# Fitting a helical minibinder to a Streptomyces DsbA family protein

A surface rich in charged side chains and exposed backbone is a demanding partner, because water already satisfies those groups well. A binder must replace the hydrogen bonds it displaces while covering whatever nonpolar surface is available. This was the problem posed by a site on a DsbA family protein from Streptomyces, approached with a 68-residue minibinder. All structures and outcomes here were computed rather than measured, and experiments might show different effects.

Target sequence: MSETTPSSTAGPVVLDVWCELQCPDCRTALDDIRALRARYGDRLDIRLRHFPLEKHKHAFAAAQAAEEAFDQGQGWPYVEAVLARTERLAERGEPVLVDTAAELGLDAEEFETALIDGRHILIVDADQAEGKAIGVTGTPTYVIDDQRLDGGKSQEGLRERIEEIADRLLAQ

Starting binder: NMSEKERRKIRRELNRELMALEILGRMYFALAEEYEEAGNIDVAEEAEREYDEAQEERDEVLEAMREV

At the start, the binder's first helix stretched from the target's acidic D117, past the hydrophobic I121 and F60, to the loop around E54 and K55. Its second helix met the target's E54, I121, L122 and D125. Each variant was made from the baseline, the best design so far, and its swaps were carried forward only if it improved on that design.

## R26N

With R26N, the binder was predicted to hold the target more tightly. On the first helix, R26 had hydrogen-bonded to the backbone of target L53 and rested against K57. Asparagine kept the K57 contact and bonded instead to the backbone of target E54 and K55. A short, neutral amide plausibly suited this lysine-bearing loop better than a long cation. Elsewhere, binder M19 reached target F60 and binder R58 bonded to target Q128, while binder Y51 lost its bond to target E54. This variant became the baseline.

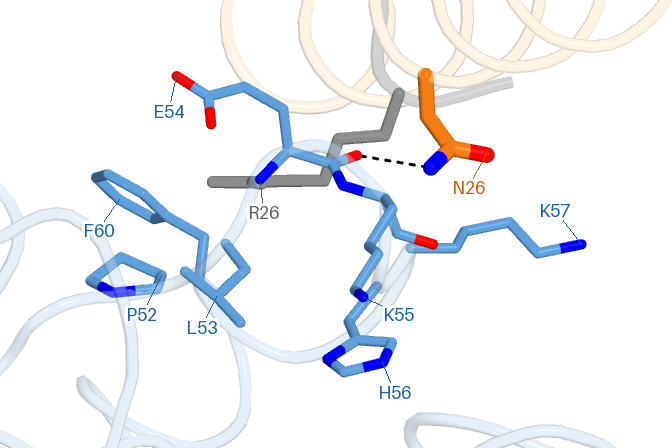
R26N beside the target's L53, E54, K55 and K57, with the old side chain gray, the new one orange and target residues blue. Here and below, any dashes link polar atoms that lie close in one sampled model; a bond that most other predictions lack is treated as absent in the text.

## R58Y

Predicted affinity following R58Y turned out far lower. R58, on the second helix, had donated a hydrogen bond to target Q128. With tyrosine there, the complex had no reliable pose, so no new contacts could be assigned. A rigid, uncharged ring may have been a poor substitute for a flexible cation near the target's acidic D125. Arginine stayed.

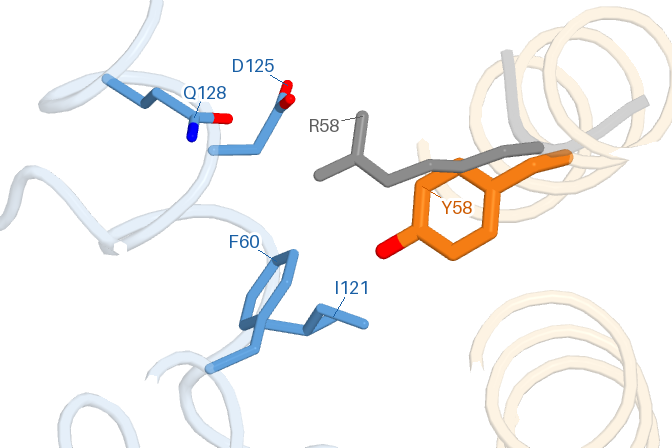
R58Y with the target's F60, I121, D125 and Q128.

## E22L

The net prediction for E22L was essentially unaffected binding. Both side chains lay against target F60 from the first helix. Leucine is the more natural partner for an aromatic ring, but glutamate's methylene groups may already have served adequately. Binder Y51 and R58 gained polar contacts with target E54, although R58 also approached the like-charged target K132. The swap was not kept.

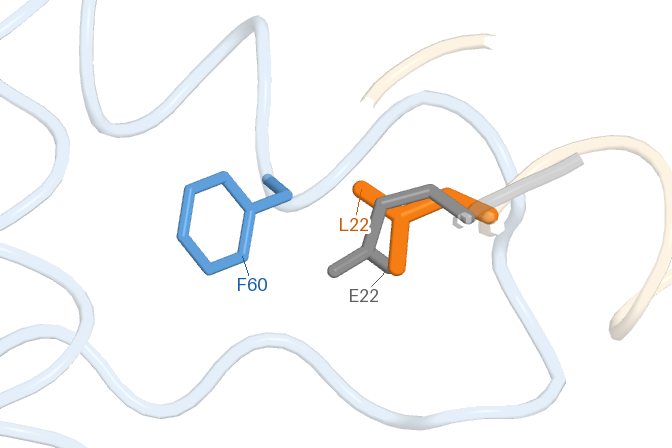
E22L next to the target's F60.

## E22M and R58H

According to the structural model, E22M with R58H decreased binding. Methionine preserved the contact with target F60, but histidine lost the bond to target Q128 and found no lasting partner. Binder Y51 regained its bond to target E54, while binder N15 slipped off target I121. Given the tyrosine result, losing R58 was the likelier cause, though the pair did not isolate it. Both swaps were dropped.

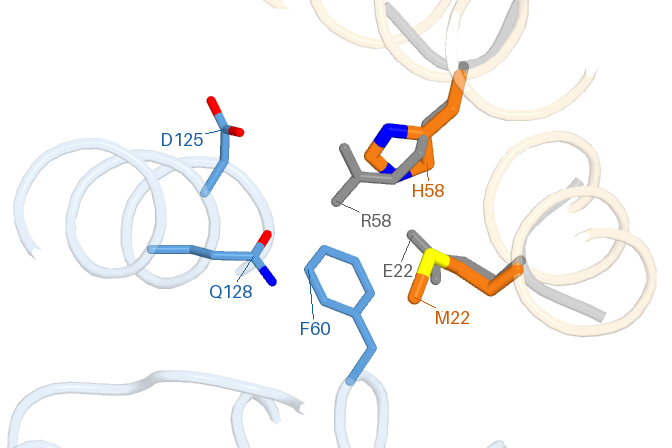
E22M and R58H with the target's F60, D125 and Q128.

## E22A and Y51F

Carrying E22A and Y51F, the binder was expected to attach about as firmly as before. Alanine left target F60 and touched K57 instead. On the second helix, phenylalanine lay against target E54 as tyrosine had. Unless the effects cancelled, neither the glutamate nor the tyrosine hydroxyl contributed much here. The baseline stood.

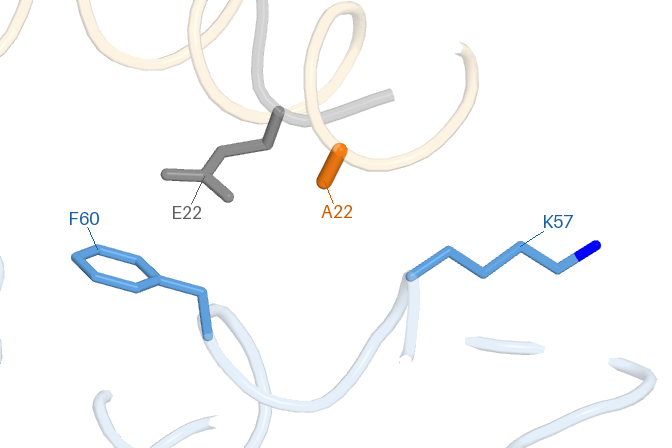
E22A near the target's K57 and F60.

## A30N

When A30N was tried, modelled binding rose. The first-helix alanine had made no persistent contact, whereas asparagine reached target K55, resting against it and hydrogen-bonding to its backbone. One turn beyond N26, it extended the binder's hold on the same loop, which probably helped on this baseline. The swap was carried forward.

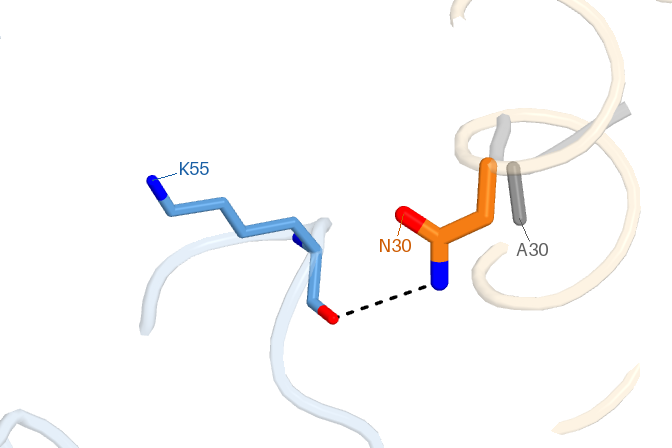
A30N beside the target's K55.

## L18M, N30L, R58K and L62R

With L18M, N30L, R58K and L62R, the binder was predicted to hold the target far more loosely. Methionine kept leucine's contacts with target F60 and I121. L30 still touched target K55 but could not bond to its backbone. K58, although positive, retained neither arginine's salt bridge to target D125 nor its bond to Q128.

The new R62 did form a salt bridge with D125, where leucine had only made contact, but this did not rescue the variant. Binder E22 also came near the like-charged target E54. No single swap could be blamed, and all were discarded.

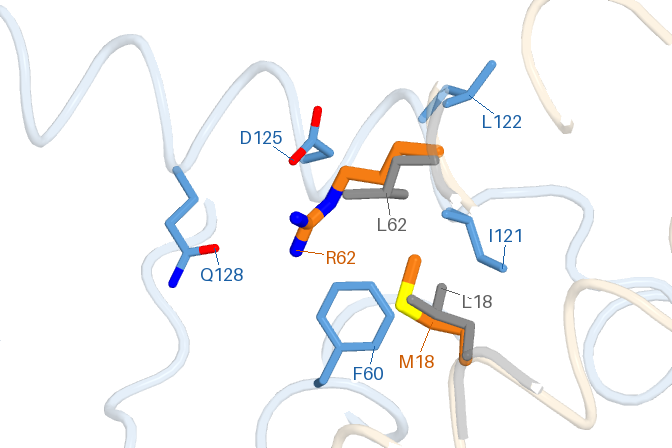
L62R and L18M among the target's F60, I121, L122, D125 and Q128.

## L18I, I23V, N26K and R66K

Computed affinity following L18I, I23V, N26K and R66K was lower. I18 kept target I121 but lost F60, and the smaller V23 only grazed target K57. K26 touched target E54, H56 and K57, but traded asparagine's backbone bonds for one to L53, recalling the original arginine. On the second helix, K66 stayed against target L122 without arginine's salt bridge to D125. Any of these losses might have contributed, and the baseline was retained.

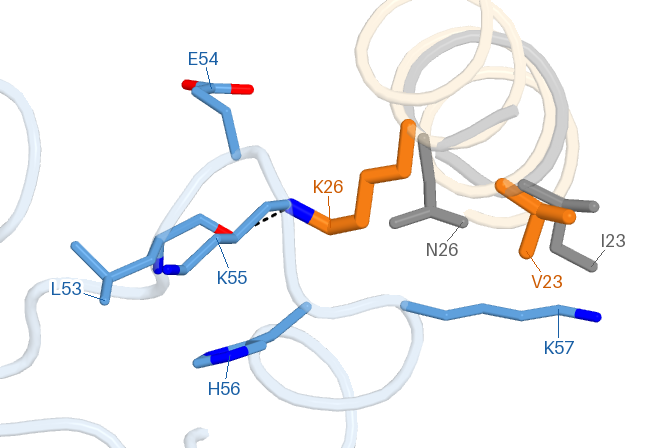
N26K and I23V along the target's L53, E54, K55, H56 and K57.

## R12Q

For R12Q, the predicted result was little change in binding. Glutamine lay against target I116 and D117 as the first-helix arginine had, replacing the salt bridge to D117 with a neutral hydrogen bond. The charge appeared dispensable, perhaps because water weakens exposed ion pairs. R12 remained.

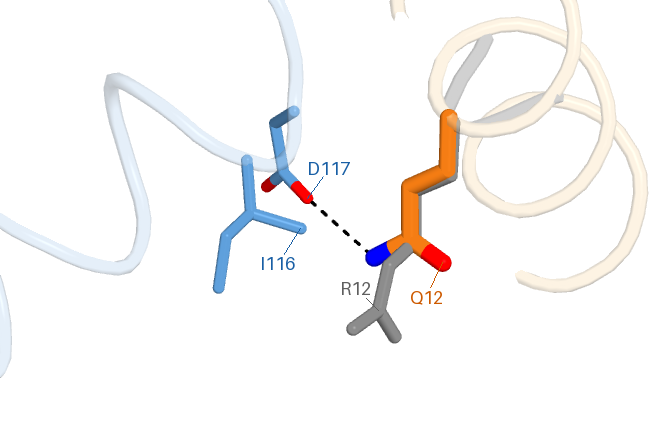
R12Q with the target's I116 and D117.

## M19K and L62I

In the structural model, M19K with L62I increased binding. On the first helix, M19 had lain against target F60, whereas lysine formed a salt bridge with target E94. On the second, isoleucine touched target D125 just as leucine had. The new ion pair was the most visible explanation, but neither swap was tested alone. Both were adopted, even though binder N15, R58 and M65 lost contacts with target G118, Q128 and L122, respectively.

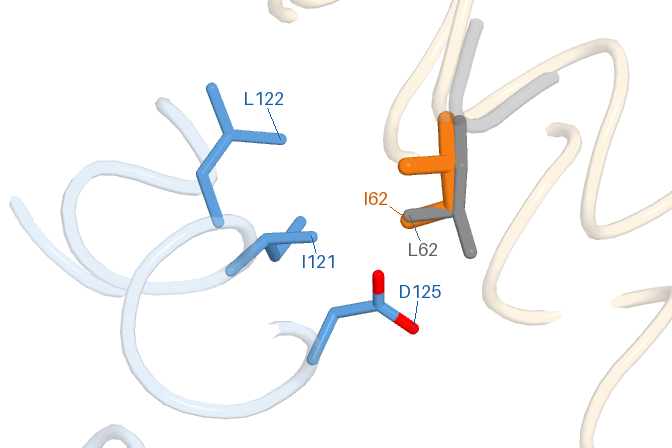
L62I near the target's I121, L122 and D125.

## R11Y, N15Q, E22A and I62T

Bearing R11Y, N15Q, E22A and I62T, the binder was expected to attach far less firmly, and it took a different pose. N15 had bonded to the backbone of target L115 and I116, but the longer glutamine bonded to E94. Position 22 moved from target F60 to I121, and position 62 from D125 to I116. Y11 brushed target E94, L115 and I116, where arginine had brushed D117. These changes reflected a displaced binder and could not identify the responsible swap. None was kept.

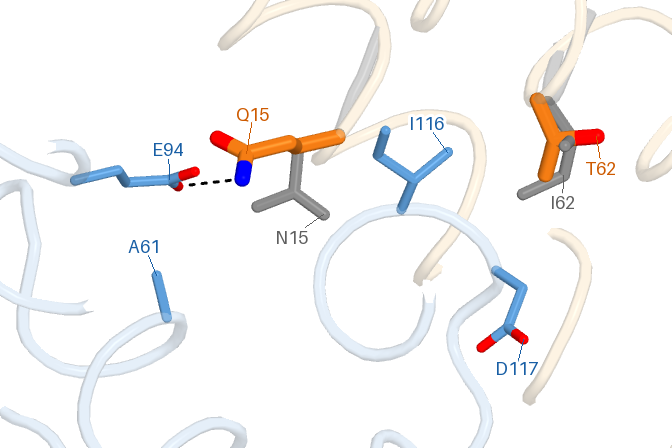
N15Q and I62T with the target's A61, E94, I116 and D117, the old binder being laid onto the new pose.

## E22L, D42V, E53I and M65I

When E22L, D42V, E53I and M65I were combined, modelled binding rose. L22 kept the contact with target F60. On the second helix, I65 covered target L122 as well as I121, which methionine had already touched. Binder positions 42 and 53 had no stable target contact before or after.

Fuller coverage of the hydrophobic patch may have helped, as may removing negative charges from a binder facing an acidic site, but the credit could not be divided. Binder R11 also bonded to the backbone of target D117 and binder R58 paired with target E54, while binder R66 lost its salt bridge to target D125. All four swaps entered the baseline.

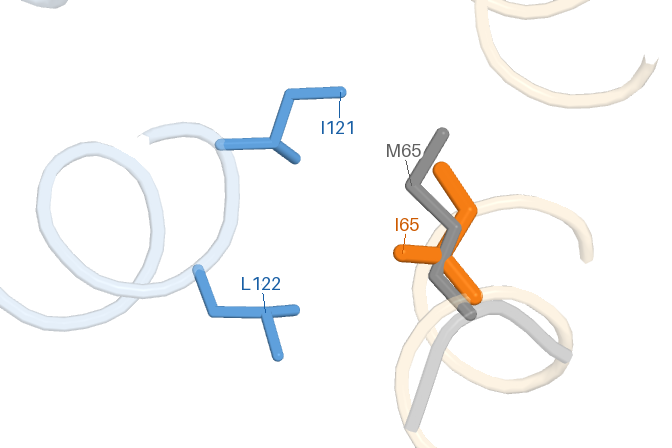
M65I beside the target's I121 and L122.

## V43T

With V43T, the binder was predicted to hold the target much as the baseline did. Neither side chain at this second-helix position engaged the target, and threonine closely matches valine in shape. The swap was set aside.

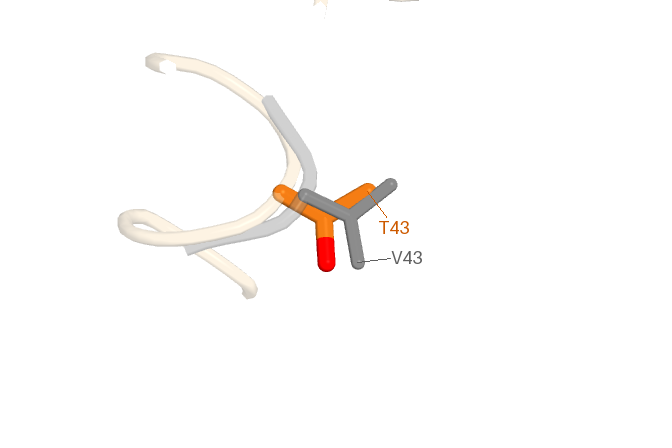
V43T, with no target residue close enough to be drawn.

## I23A

Predicted affinity following I23A was about unchanged. The first-helix isoleucine had rested against target K57, which alanine scarcely reached, while binder R11 gained contact with target D117. Nonpolar contact with a flexible lysine apparently counted for little. I23 was retained.

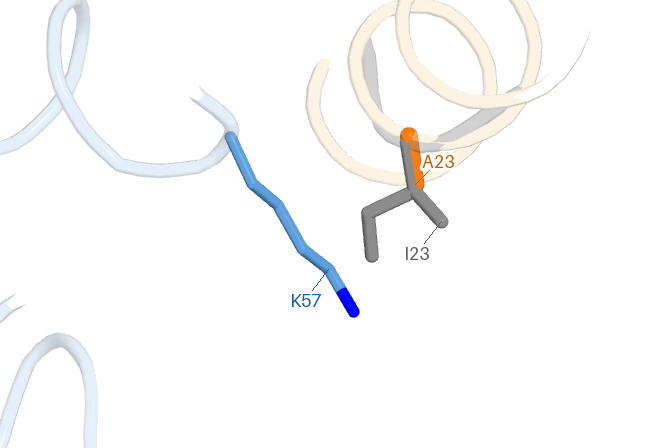
I23A near the target's K57.

## N15A

The computed verdict on N15A was practically unaffected binding. Alanine gave up the hydrogen bonds to the backbone of target L115 and I116 and only skimmed I116, D117, G118 and I121. Binder R11 also lost its backbone bond, while binder L18 reached target F60 and binder R66 paired with target D125. Those gains may have compensated, or asparagine's bonds may have barely repaid the cost of displacing water. The baseline kept N15.

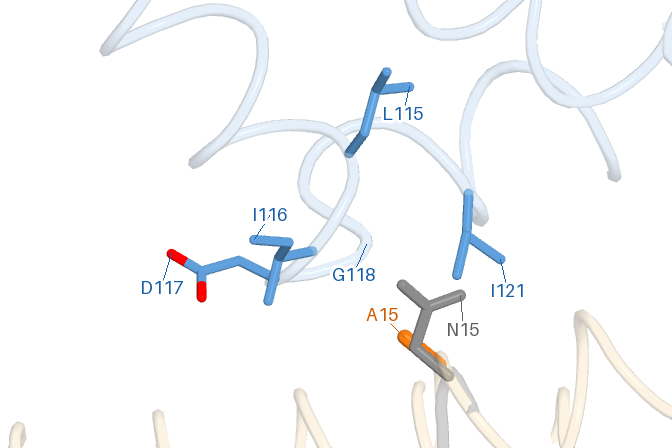
N15A with the target's L115, I116, D117, G118 and I121.

## L21I

According to the structural model, L21I left binding roughly where it was. Neither isomer made lasting contact with the target from this first-helix position. Binder R66 gained a salt bridge to target D125 as binder R58 lost one to target E54, shifts the swap did not readily explain. It was not adopted.

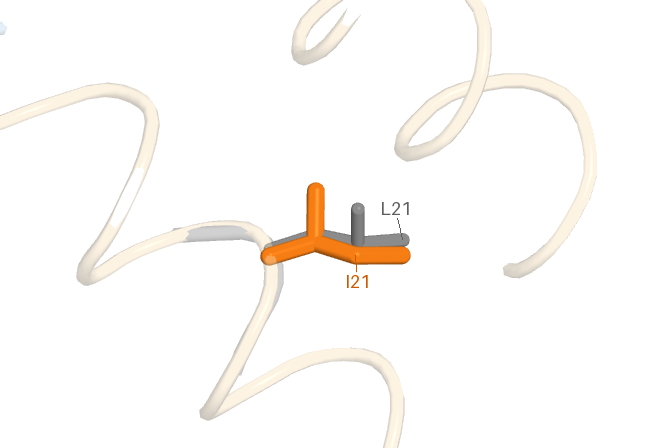
L21I, which had no target residue near enough to show.

## G25K

Carrying G25K, the binder was expected to attach with similar firmness. Glycine had offered no contact, while lysine reached from the first helix to pair with target E54. However, binder R58 lost its own salt bridge to E54, suggesting that one cation had merely replaced another. Binder N30 also lost its bond to the backbone of target K55, and binder R66 paired with target D125. G25 stayed.

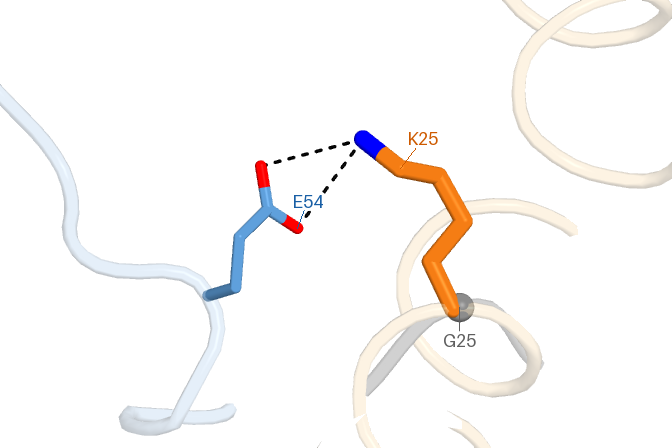
G25K beside the target's E54.

## Y51F

When Y51F was tried alone, modelled binding held about steady. Removing the hydroxyl abolished a hydrogen bond to target E54, but the ring stayed against that residue. Binder I65 lost touch with target L122, and binder D59 neared the like-charged target D125. As in the pairing with E22A, the hydroxyl seemed optional. The baseline was unchanged.

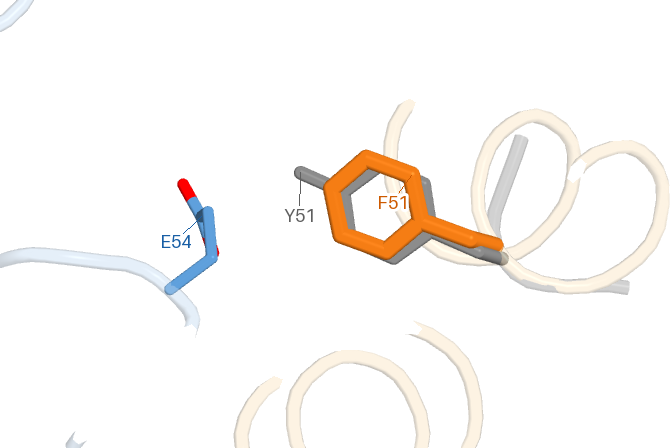
Y51F next to the target's E54.

## R8K, R11L, N30V and Y51F

With R8K, R11L, N30V and Y51F, predicted binding was about as tight as the baseline's. K8 touched target D117 without arginine's salt bridge, and L11 lost the bond to that residue's backbone. V30 made only glancing contact with target K55, and F51 again lacked the bond to target E54. Binder R66 regained its salt bridge to target D125, but the contacts did not fully explain such tolerance. N30, helpful when introduced, appeared replaceable in this setting. The swaps were not kept.

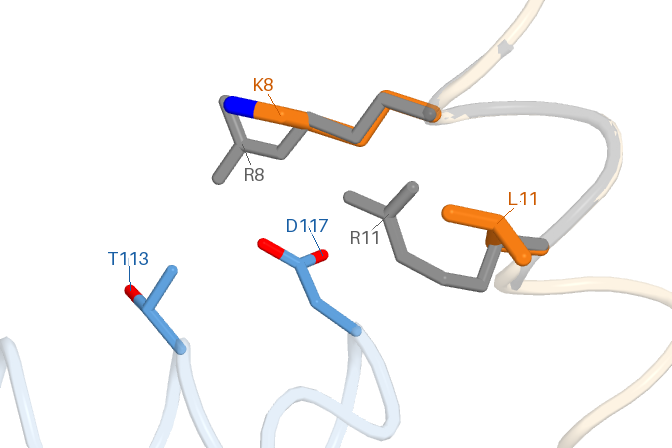
R8K and R11L near the target's T113 and D117.

## The resulting design

The best design overall was the baseline established by E22L, D42V, E53I and M65I, which also carried R26N, A30N, M19K and L62I. It was predicted to bind far better than the starting design, with a confidently modelled interface.

Final binder: NMSEKERRKIRRELNRELKALLILGNMYFNLAEEYEEAGNIVVAEEAEREYDIAQEERDEVIEAIREV

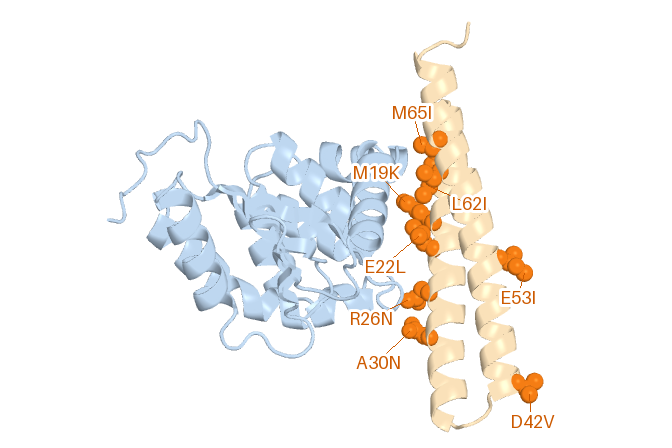
The whole final complex, with the target pale blue, the binder pale orange and side chains that differ from the start shown as orange spheres.

## What the predictions favored at this site

At the target's E54 to K57 loop, the predictions favored short, neutral side chains able to bond to backbone. Binder N26 and N30 each helped alone, though N30 later proved less critical. Binder F29 and an aromatic ring at 51 also lay against this loop. Near target D125 and Q128, arginine at binder position 58 was strongly preferred, since every variant that replaced it fared worse.

Over target F60, I121 and L122, the favored design placed aliphatic side chains at binder positions 18, 22 and 65, with isoleucine at 62 beside target D125 and lysine at 19 facing target E94. Support for these choices came from combined swaps or retained residues, and L22 alone had brought no gain. Around target D117, binder positions 8, 11, 12 and 15 supplied polar contacts but tolerated losing some of them.

The predictions argued against replacing R58, even with lysine, and against long cations at binder position 26. They also urged caution with the combination of R11Y, N15Q, E22A and I62T, which displaced the binder. Adding a salt bridge, as at position 25, offered no predicted advantage when its target partner had already been engaged.